The target is a bacterial DUF86 domain-containing protein. The nanobody's site on it is mostly helical, with some loop residues.

Target sequence: MSQRDDLVYIRHMIDTANKAIDFVAGLSREDFDNNEQLRLAITHLLQIIGEAARRVSLEFRDTHPEIPWKAIVGMRSKVVHDYLNVDEDVVWNTVKNDLSPLVLELEKLLLKF

Starting nanobody: QVQLQESGGGLVQPGGSLRLSCAASGFTFSDYAMSWVRQAPGEGREWVSAIYKDGSHTYYADSVKGRFTIARDNVKNTLYLLMDSLKSDDTAVYYCARSPYVILPNEDTVIWGQGTQVTVSS

The predicted pose of the binder on its target:
């Protein structure tokens, strides 16, 4: 049903976030700055998280306000300027700081089902 | 019981500097990322800067990069914003905000301070 579809998208968000965290594990900002392939990969993964969040029903999002839905759904506009330019500070800070607390909250949410 | 109290706002000339402070109480300050958010009259809130819970990472909006510096003192439970090269566009009420996120703030779960007015006038 629609709730089952929502939980699939939540799982996709978790799995994608963990992959992004894994890709930067143990790296410094300098390592990130010197690896364009990594930056493009992380940027893509962040956009996938945003797309998965957009596919979660509004009803589900409204009943779980502890998740920053509006910010996550808007991920593409946060990580890319003027369609061509990656915002490297946003990408780095999202993957390094924000994805871990997000995964924690999403995992807590799934335990309710 | 959770309280955030801003201070240090005021009237300055263009090109001037101000240092804002935010005293935090009622929670474990070092467990949370902190932000400065501003709101000009008749406009929405703009997330100006954020700092991770241990101070290891900072974020700045493009509008303030190179001019503003965020810092925190986890011993004194105080958040700071050093504002240099102020412009008329910086005129706003500045709020201290508590959030677990640096990039992905959630307004519904953010704890807000009372705000301090910054006015930059020629």
């Amino acid at each position: 049903m629609s709730q089952r579809d929502d939980l699939v998208y939540i799982r996709h968000m978790i799995d994608t976030a963990n992959k992004a965290i894994d890709f930067v594990a143990g790296l410094s900002r300098e390592d990130f700055d010197n690896n364009e392939q990594l930056r493009l990969a992380i940027t893509h993964l962040l956009q996938i998280i945003g797309e998965a969040a957009r596919r979660v029903s509004l009803e589900f999002r409204d009943t779980h306000p502890e998740i920053p839905w509006k910010a996550i759904v808007g991920m593409r506009s946060k990580v890319v300027h003027d369609y061509l330019n990656v915002d490297e500070d946003v990408v780095w800070n999202t993957v390094k700081n924000d994805l871990s607390p997000l995964v924690l909250e999403l995992e807590k949410l799934l335990l309710k089902f | 019981q959770v309280q955030l109290q801003e201070s240090g706002g005021g009237l300055v000339q263009p090109g001037g500097s101000l240092r804002l402070s935010c005293a935090a109480s009622g929670f474990t300050f070092s467990d949370y990322a902190m932000s400065w958010v501003r709101q000009a009259p008749g406009e929405g809130r703009e997330w100006v800067s954020a700092i991770y819970k241990d101070g290891s990472h900072t974020y700045y909006a493009d509008s303030v990069k190179g001019r503003f510096t965020i810092a925190r003192d986890n011993v004194k439970n105080t958040l700071y914003l050093l504002m240099d090269s102020l412009k008329s566009d910086d005129t706003a009420v500045y709020y201290c905000a508590r959030s677990p996120y640096v990039i992905l703030p959630n307004e519904d779960t953010v704890i807000w301070g009372q705000g301090t007015q910054v006015t930059v006038s020629s």

All structures and binding outcomes here are computed, and none has been checked by experiment. Numbering runs sequentially along each chain, and every mutation is in the nanobody.

## Design 1

What happens when CDR3 takes Tyr101 to Asn and Asn106 to Tyr?

Prediction: The result is a poorer predicted binder, with no reliable pose. Tyr101 originally rests against target Pro68, Asp98, Pro101 and Leu102, while Asn106 hydrogen-bonds to the target's Pro65 backbone. Small, polar Asn probably cannot replace the ring's packing, though either mutation could be responsible.

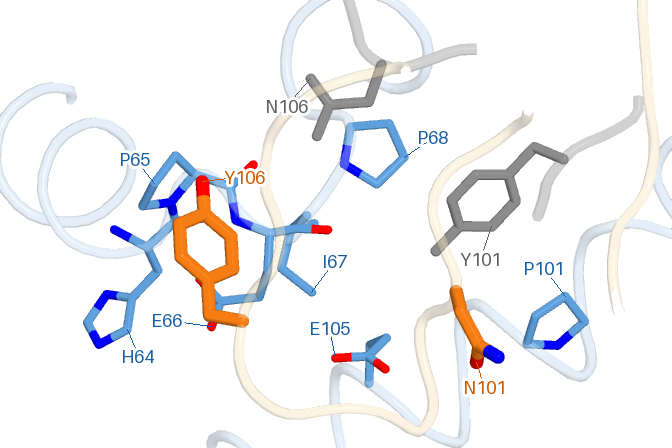
Asn106 to Tyr and Tyr101 to Asn are overlaid on the earlier pose, old side chains gray, new ones orange, and target residues, including Pro65, Pro68 and Pro101, blue. These views use one predicted model apiece and draw its polar contacts as dashes; the text follows the consensus of the predictions, so the two can differ.

## Design 2

How do Ile103 to Phe and Leu104 to Phe fare in CDR3?

Prediction: They give a poorer predicted binder that cannot be placed confidently. Ile103 normally contacts target Val90, Asn93 and Thr94, and Leu104 meets target Ala71, Met75, Lys78 and Asp98. Rigid rings may fit these helices less well than aliphatic chains.

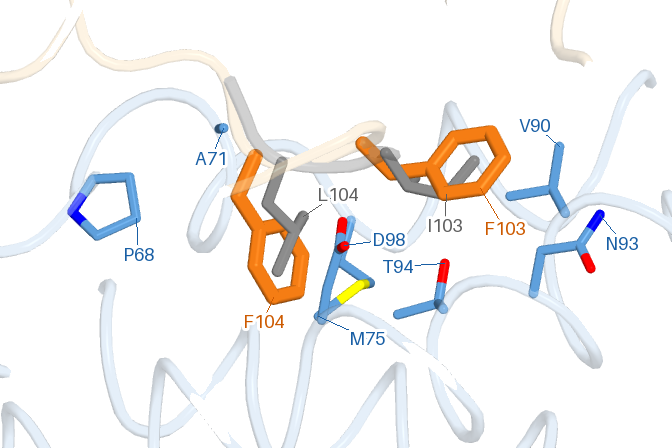
Leu104 to Phe and Ile103 to Phe appear with target Ala71, Met75 and Val90.

## Design 3

What follows from Tyr52 to Gln in CDR2 with Asn106 to Val?

Prediction: This is a poorer predicted binder, its pose uncertain. Gln removes the ring lying against target Asn97, and Val cannot make Asn106's side-chain hydrogen bond. Either loss may matter.

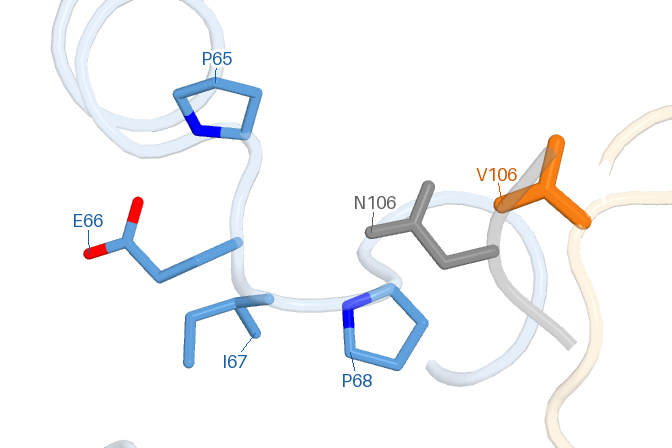
Asn106 to Val is shown beside target Pro65 through Pro68.

## Design 4

What about Tyr52 to Asn with Val102 to His in CDR3?

Prediction: A poorer predicted binder results, without a dependable pose. Both original residues contact target Asn97, and Val102's backbone hydrogen-bonds to target Asp98. Bulkier His could disturb that alignment.

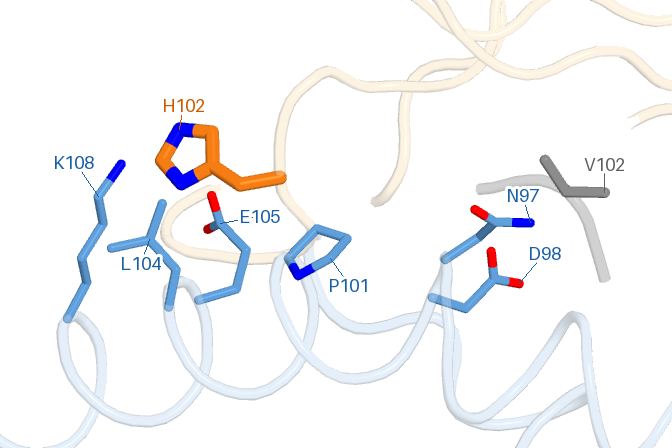
Val102 to His is overlaid on the earlier pose near target Asn97 and Asp98.

## Design 5

How does Tyr59 to Phe in CDR2 combine with Pro100 to Ile in CDR3?

Prediction: The combination is a poorer predicted binder. Originally, Tyr59 leans on target Val90 and Pro100 grazes target Pro101. A hydroxyl and a backbone constraint disappear together, and no trustworthy pose shows which matters.

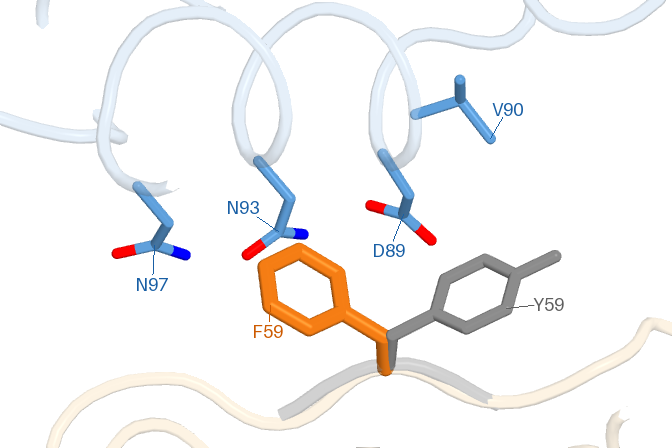
Tyr59 to Phe is superimposed on the earlier pose beside target Asp89 and Val90.

## Design 6

What do Val102 to Thr and Asn106 to Met do?

Prediction: They make a poorer predicted binder of uncertain placement. Thr keeps Val's shape but adds polarity where it meets target Asn97, while Met lacks the amide that bonds to target Pro65. Both could contribute.

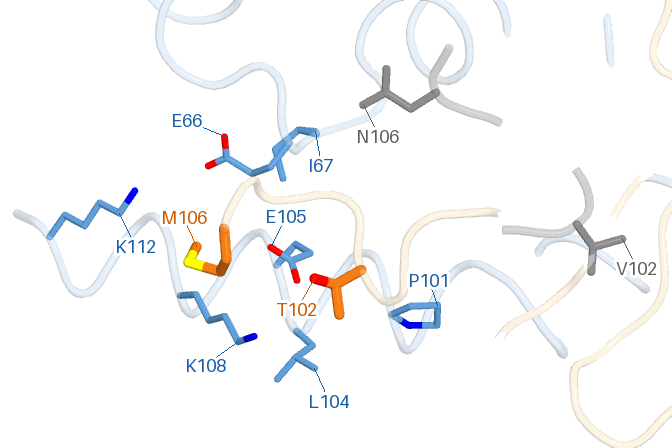
Val102 to Thr and Asn106 to Met are overlaid on the earlier pose with target Glu66, Ile67 and Pro101.

## Design 7

Where do Thr58 to Ser in CDR2 and Leu104 to Tyr lead?

Prediction: They lead to a poorer predicted binder with no settled pose. Thr58 only brushes target Asn93, so crowding by Tyr near target Ala71 and Met75 seems the likelier cause.

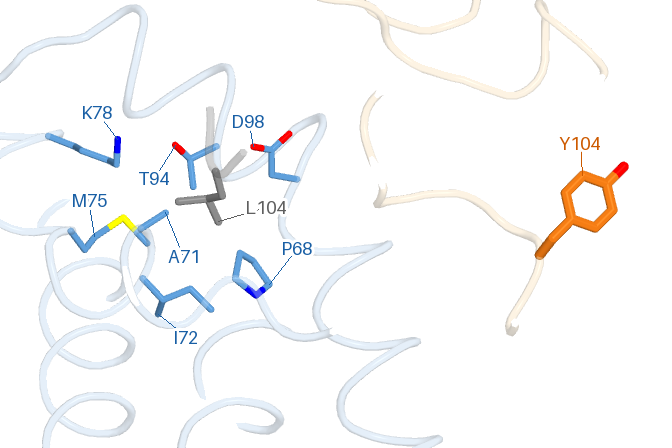
Leu104 to Tyr is laid onto the earlier pose among target Ala71, Met75 and Lys78.

## Design 8

What is the effect of Val102 to Asn with Leu104 to Val?

Prediction: The variant is a poorer predicted binder, its placement unresolved. Shorter Val may not span Leu104's contacts from target Met75 to Asp98, and Asn may pack less well against target Asn97.

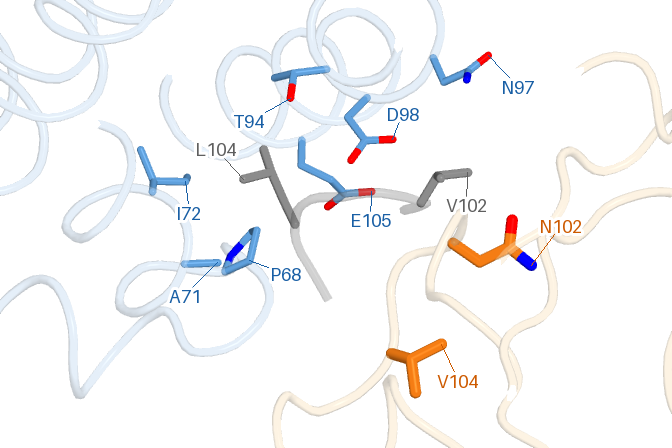
Leu104 to Val and Val102 to Asn are overlaid on the earlier pose near target Ala71, Asn97 and Asp98.

## Design 9

How do Thr58 to Asn and, in CDR3, Thr109 to Gln perform?

Prediction: This is a comparable predicted binder. Position 58 still skims target Asn93. The longer Gln109 packs against target Glu66 and hydrogen-bonds to its backbone, without evident benefit. Neither mutation is kept.

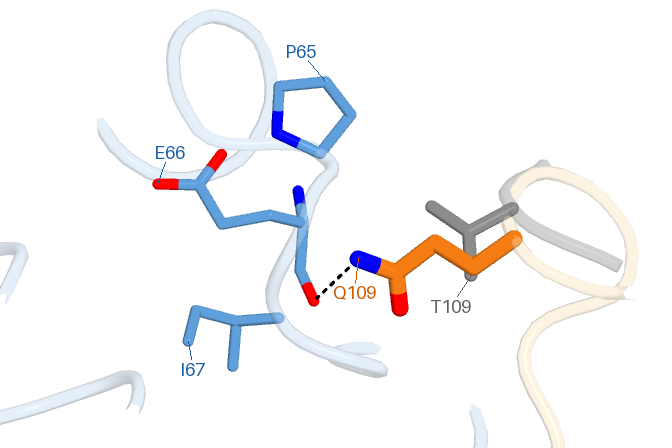
Thr109 to Gln appears beside target Pro65, Glu66 and Ile67.

## Design 10

What comes of Ser99 to Ile and Asp108 to Glu in CDR3?

Prediction: The pair yields a poorer predicted binder with no reliable pose. Contacts do not explain this, since Ser99 has no consistent partner and Asp108 scarcely reaches target Pro65. Bulky Ile99 might reshape the loop.

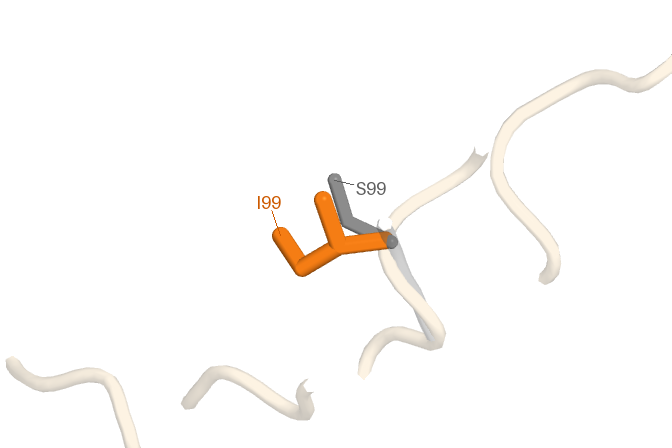
Ser99 to Ile is overlaid on the earlier pose, with no target residue close enough to draw.

## Design 11

What happens with Tyr101 to Phe and Ile103 to Pro?

Prediction: The design is a poorer predicted binder, its pose doubtful. Phe keeps the ring but loses the hydroxyl. Pro lacks a backbone NH, so it may break position 103's hydrogen bond to target Asp98.

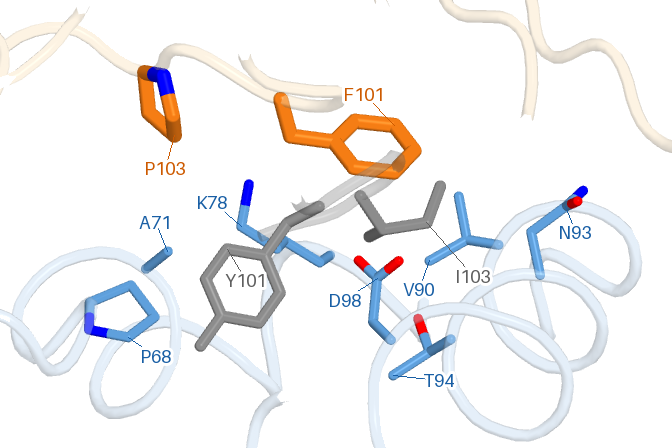
Tyr101 to Phe and Ile103 to Pro are superimposed on the earlier pose near target Pro68, Val90 and Asp98.

## Design 12

How does CDR3 respond to Tyr101 to His and Pro105 to Val?

Prediction: A poorer predicted binder emerges, without a convincing pose. His offers less nonpolar surface to target Pro68 and Leu102. Pro105 only grazes target Pro68 and Ala71, suggesting a smaller role.

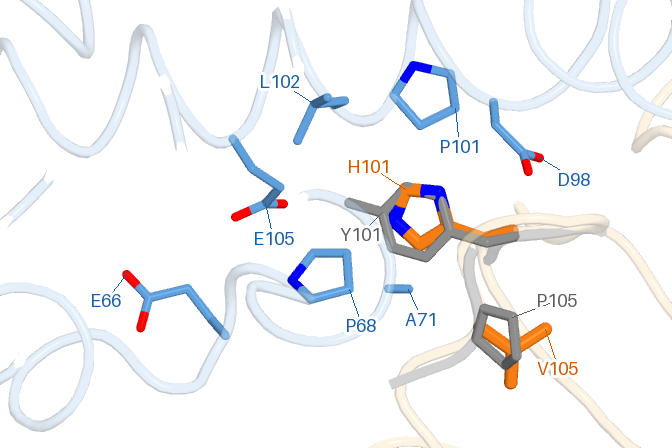
Tyr101 to His and Pro105 to Val appear with target Pro68, Ala71 and Leu102.

## Design 13

What about Pro105 to Tyr with Asn106 to Ser?

Prediction: As a predicted binder, it roughly equals the start, which remains the best design so far. Tyr105 brushes target Ala71, Ser106 has no stable contact, and nanobody Leu104 gains packing against target Thr94. Asn106's hydrogen bond thus seems dispensable here.

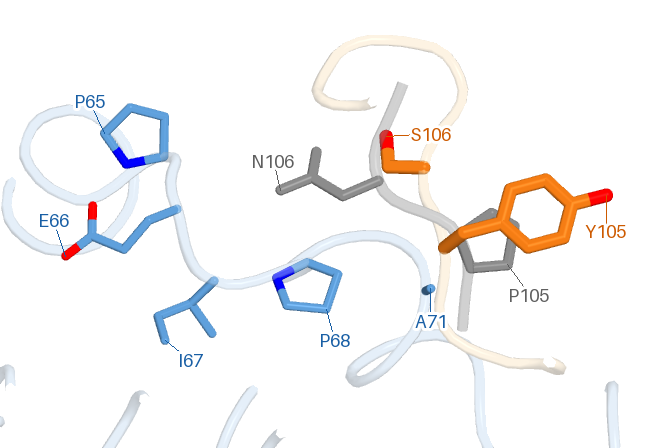
Asn106 to Ser and Pro105 to Tyr are shown with target Pro65, Pro68 and Ala71.

## Design 14

What follows from His57 to Ser in CDR2 with Asp108 to Glu?

Prediction: This is a better predicted binder, and both mutations carry forward. His57's packing against target Asn97 gives way to light contact with target Trp92, Asn93 and Asn97. Glu108 still skims target Pro65, and nanobody Asn106 adds a hydrogen bond to the target's Glu66 backbone. Small Ser may let the loops settle, though neither mutation is tested alone.

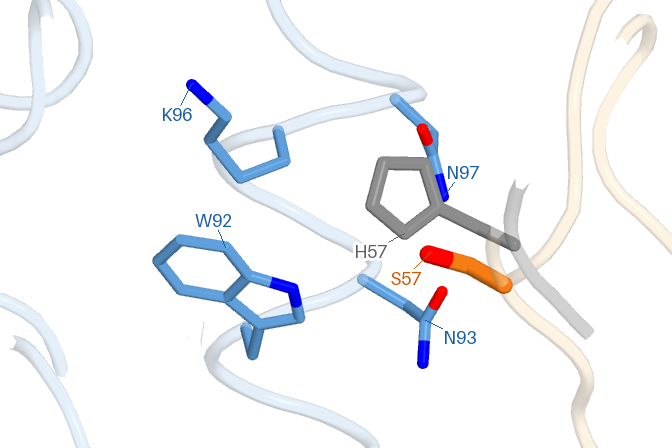
His57 to Ser appears beside target Trp92, Asn93 and Asn97.

## Design 15

How do Pro100 to Ile and Ile103 to Met affect the best design so far?

Prediction: They produce a better predicted binder and are kept. Ile100 packs against target Pro101, which the proline hardly reaches. Met103 preserves its position's contacts, although nanobody Tyr59 loses its packing with target Val90. The added nonpolar contact may help, but Ile100 also appears in the poorer Design 5, so context seems to matter.

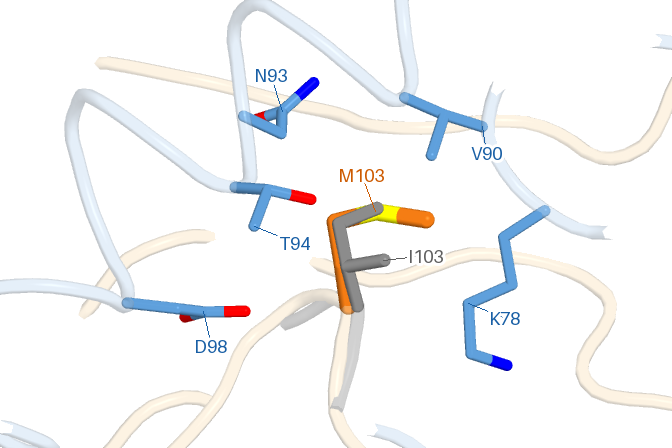
Ile103 to Met is shown with target Val90, Asn93, Thr94 and Asp98.

## Design 16

What do Val102 to Asn and Met103 to Phe bring?

Prediction: The outcome is a far poorer predicted binder with no credible pose, and both are dropped. Val102 and Met103 lie along the target helix and make backbone hydrogen bonds to target Asp98. An amide and a ring may unseat this segment, consistent with Designs 2 and 8.

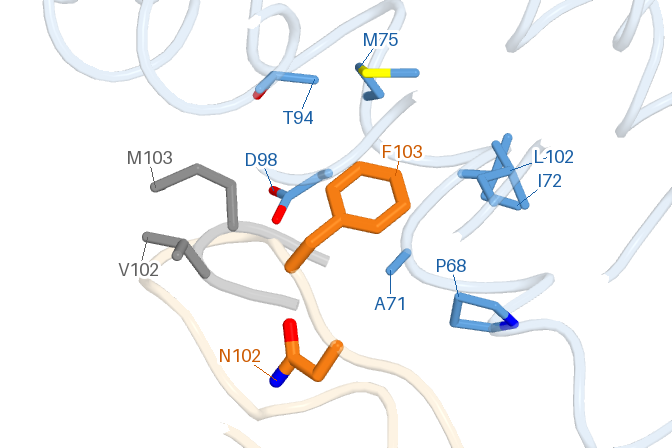
Met103 to Phe and Val102 to Asn appear with target Met75, Thr94 and Asp98.

## Design 17

How do Tyr52 to Ser and Met103 to Ile fare?

Prediction: Together they give a better predicted binder, and both are retained. Ser52 only brushes target Asn97. Ile103 keeps target Val90, Asn93 and the Asp98 bond but loses Thr94. Nanobody Tyr59 regains target Val90, while nanobody Leu104 loses contact with target Pro68. These trades do not clearly explain the gain.

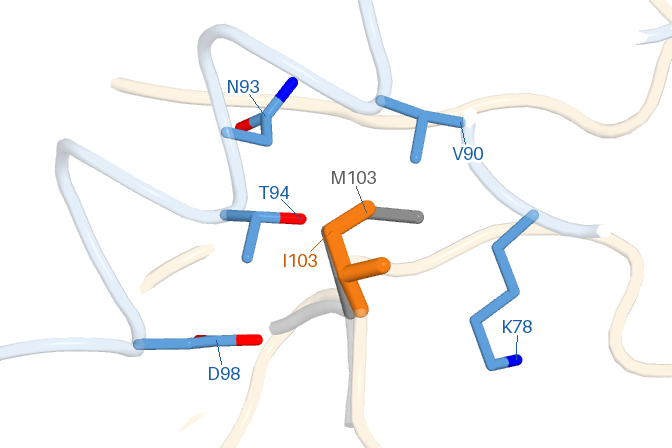
Met103 to Ile is shown beside target Val90, Asn93 and Asp98.

## What the predictions favor

Design 17 is best overall, a far better predicted binder than the start, with a confidently modelled interface. It carries Tyr52 to Ser, His57 to Ser, Pro100 to Ile and Asp108 to Glu.

Final nanobody: QVQLQESGGGLVQPGGSLRLSCAASGFTFSDYAMSWVRQAPGEGREWVSAISKDGSSTYYADSVKGRFTIARDNVKNTLYLLMDSLKSDDTAVYYCARSIYVILPNEETVIWGQGTQVTVSS

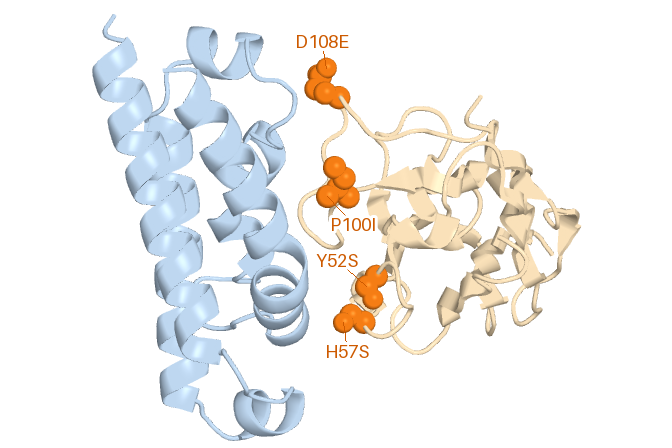
The final complex shows the target in pale blue and the nanobody in pale orange, with side chains that differ from the start as orange spheres.

The predictions favor a largely hydrophobic CDR3 stretch against the target's helices: Ile100, aromatic Tyr101, compact Val102, Ile or Met at 103, and Leu104. The backbones of the last three hydrogen-bond to target Asp98. Nanobody Asn106 and Glu108 meet the target's Pro65 loop, an edge that appears more tolerant.

In CDR2, the favored combination has small polar residues at 52 and 57. Ser57 hydrogen-bonds to target Asn97, Thr58's backbone bonds to target Asn93, and Tyr59 covers target Val90. Framework Lys65 adds a salt bridge to target Asp89.

Because mutations come in pairs, individual cautions are inferences. The predictions argue against replacing Tyr101, or placing Ile at 99, polar residues at 102, Phe or Pro at 103, or an aromatic or shorter side chain at 104.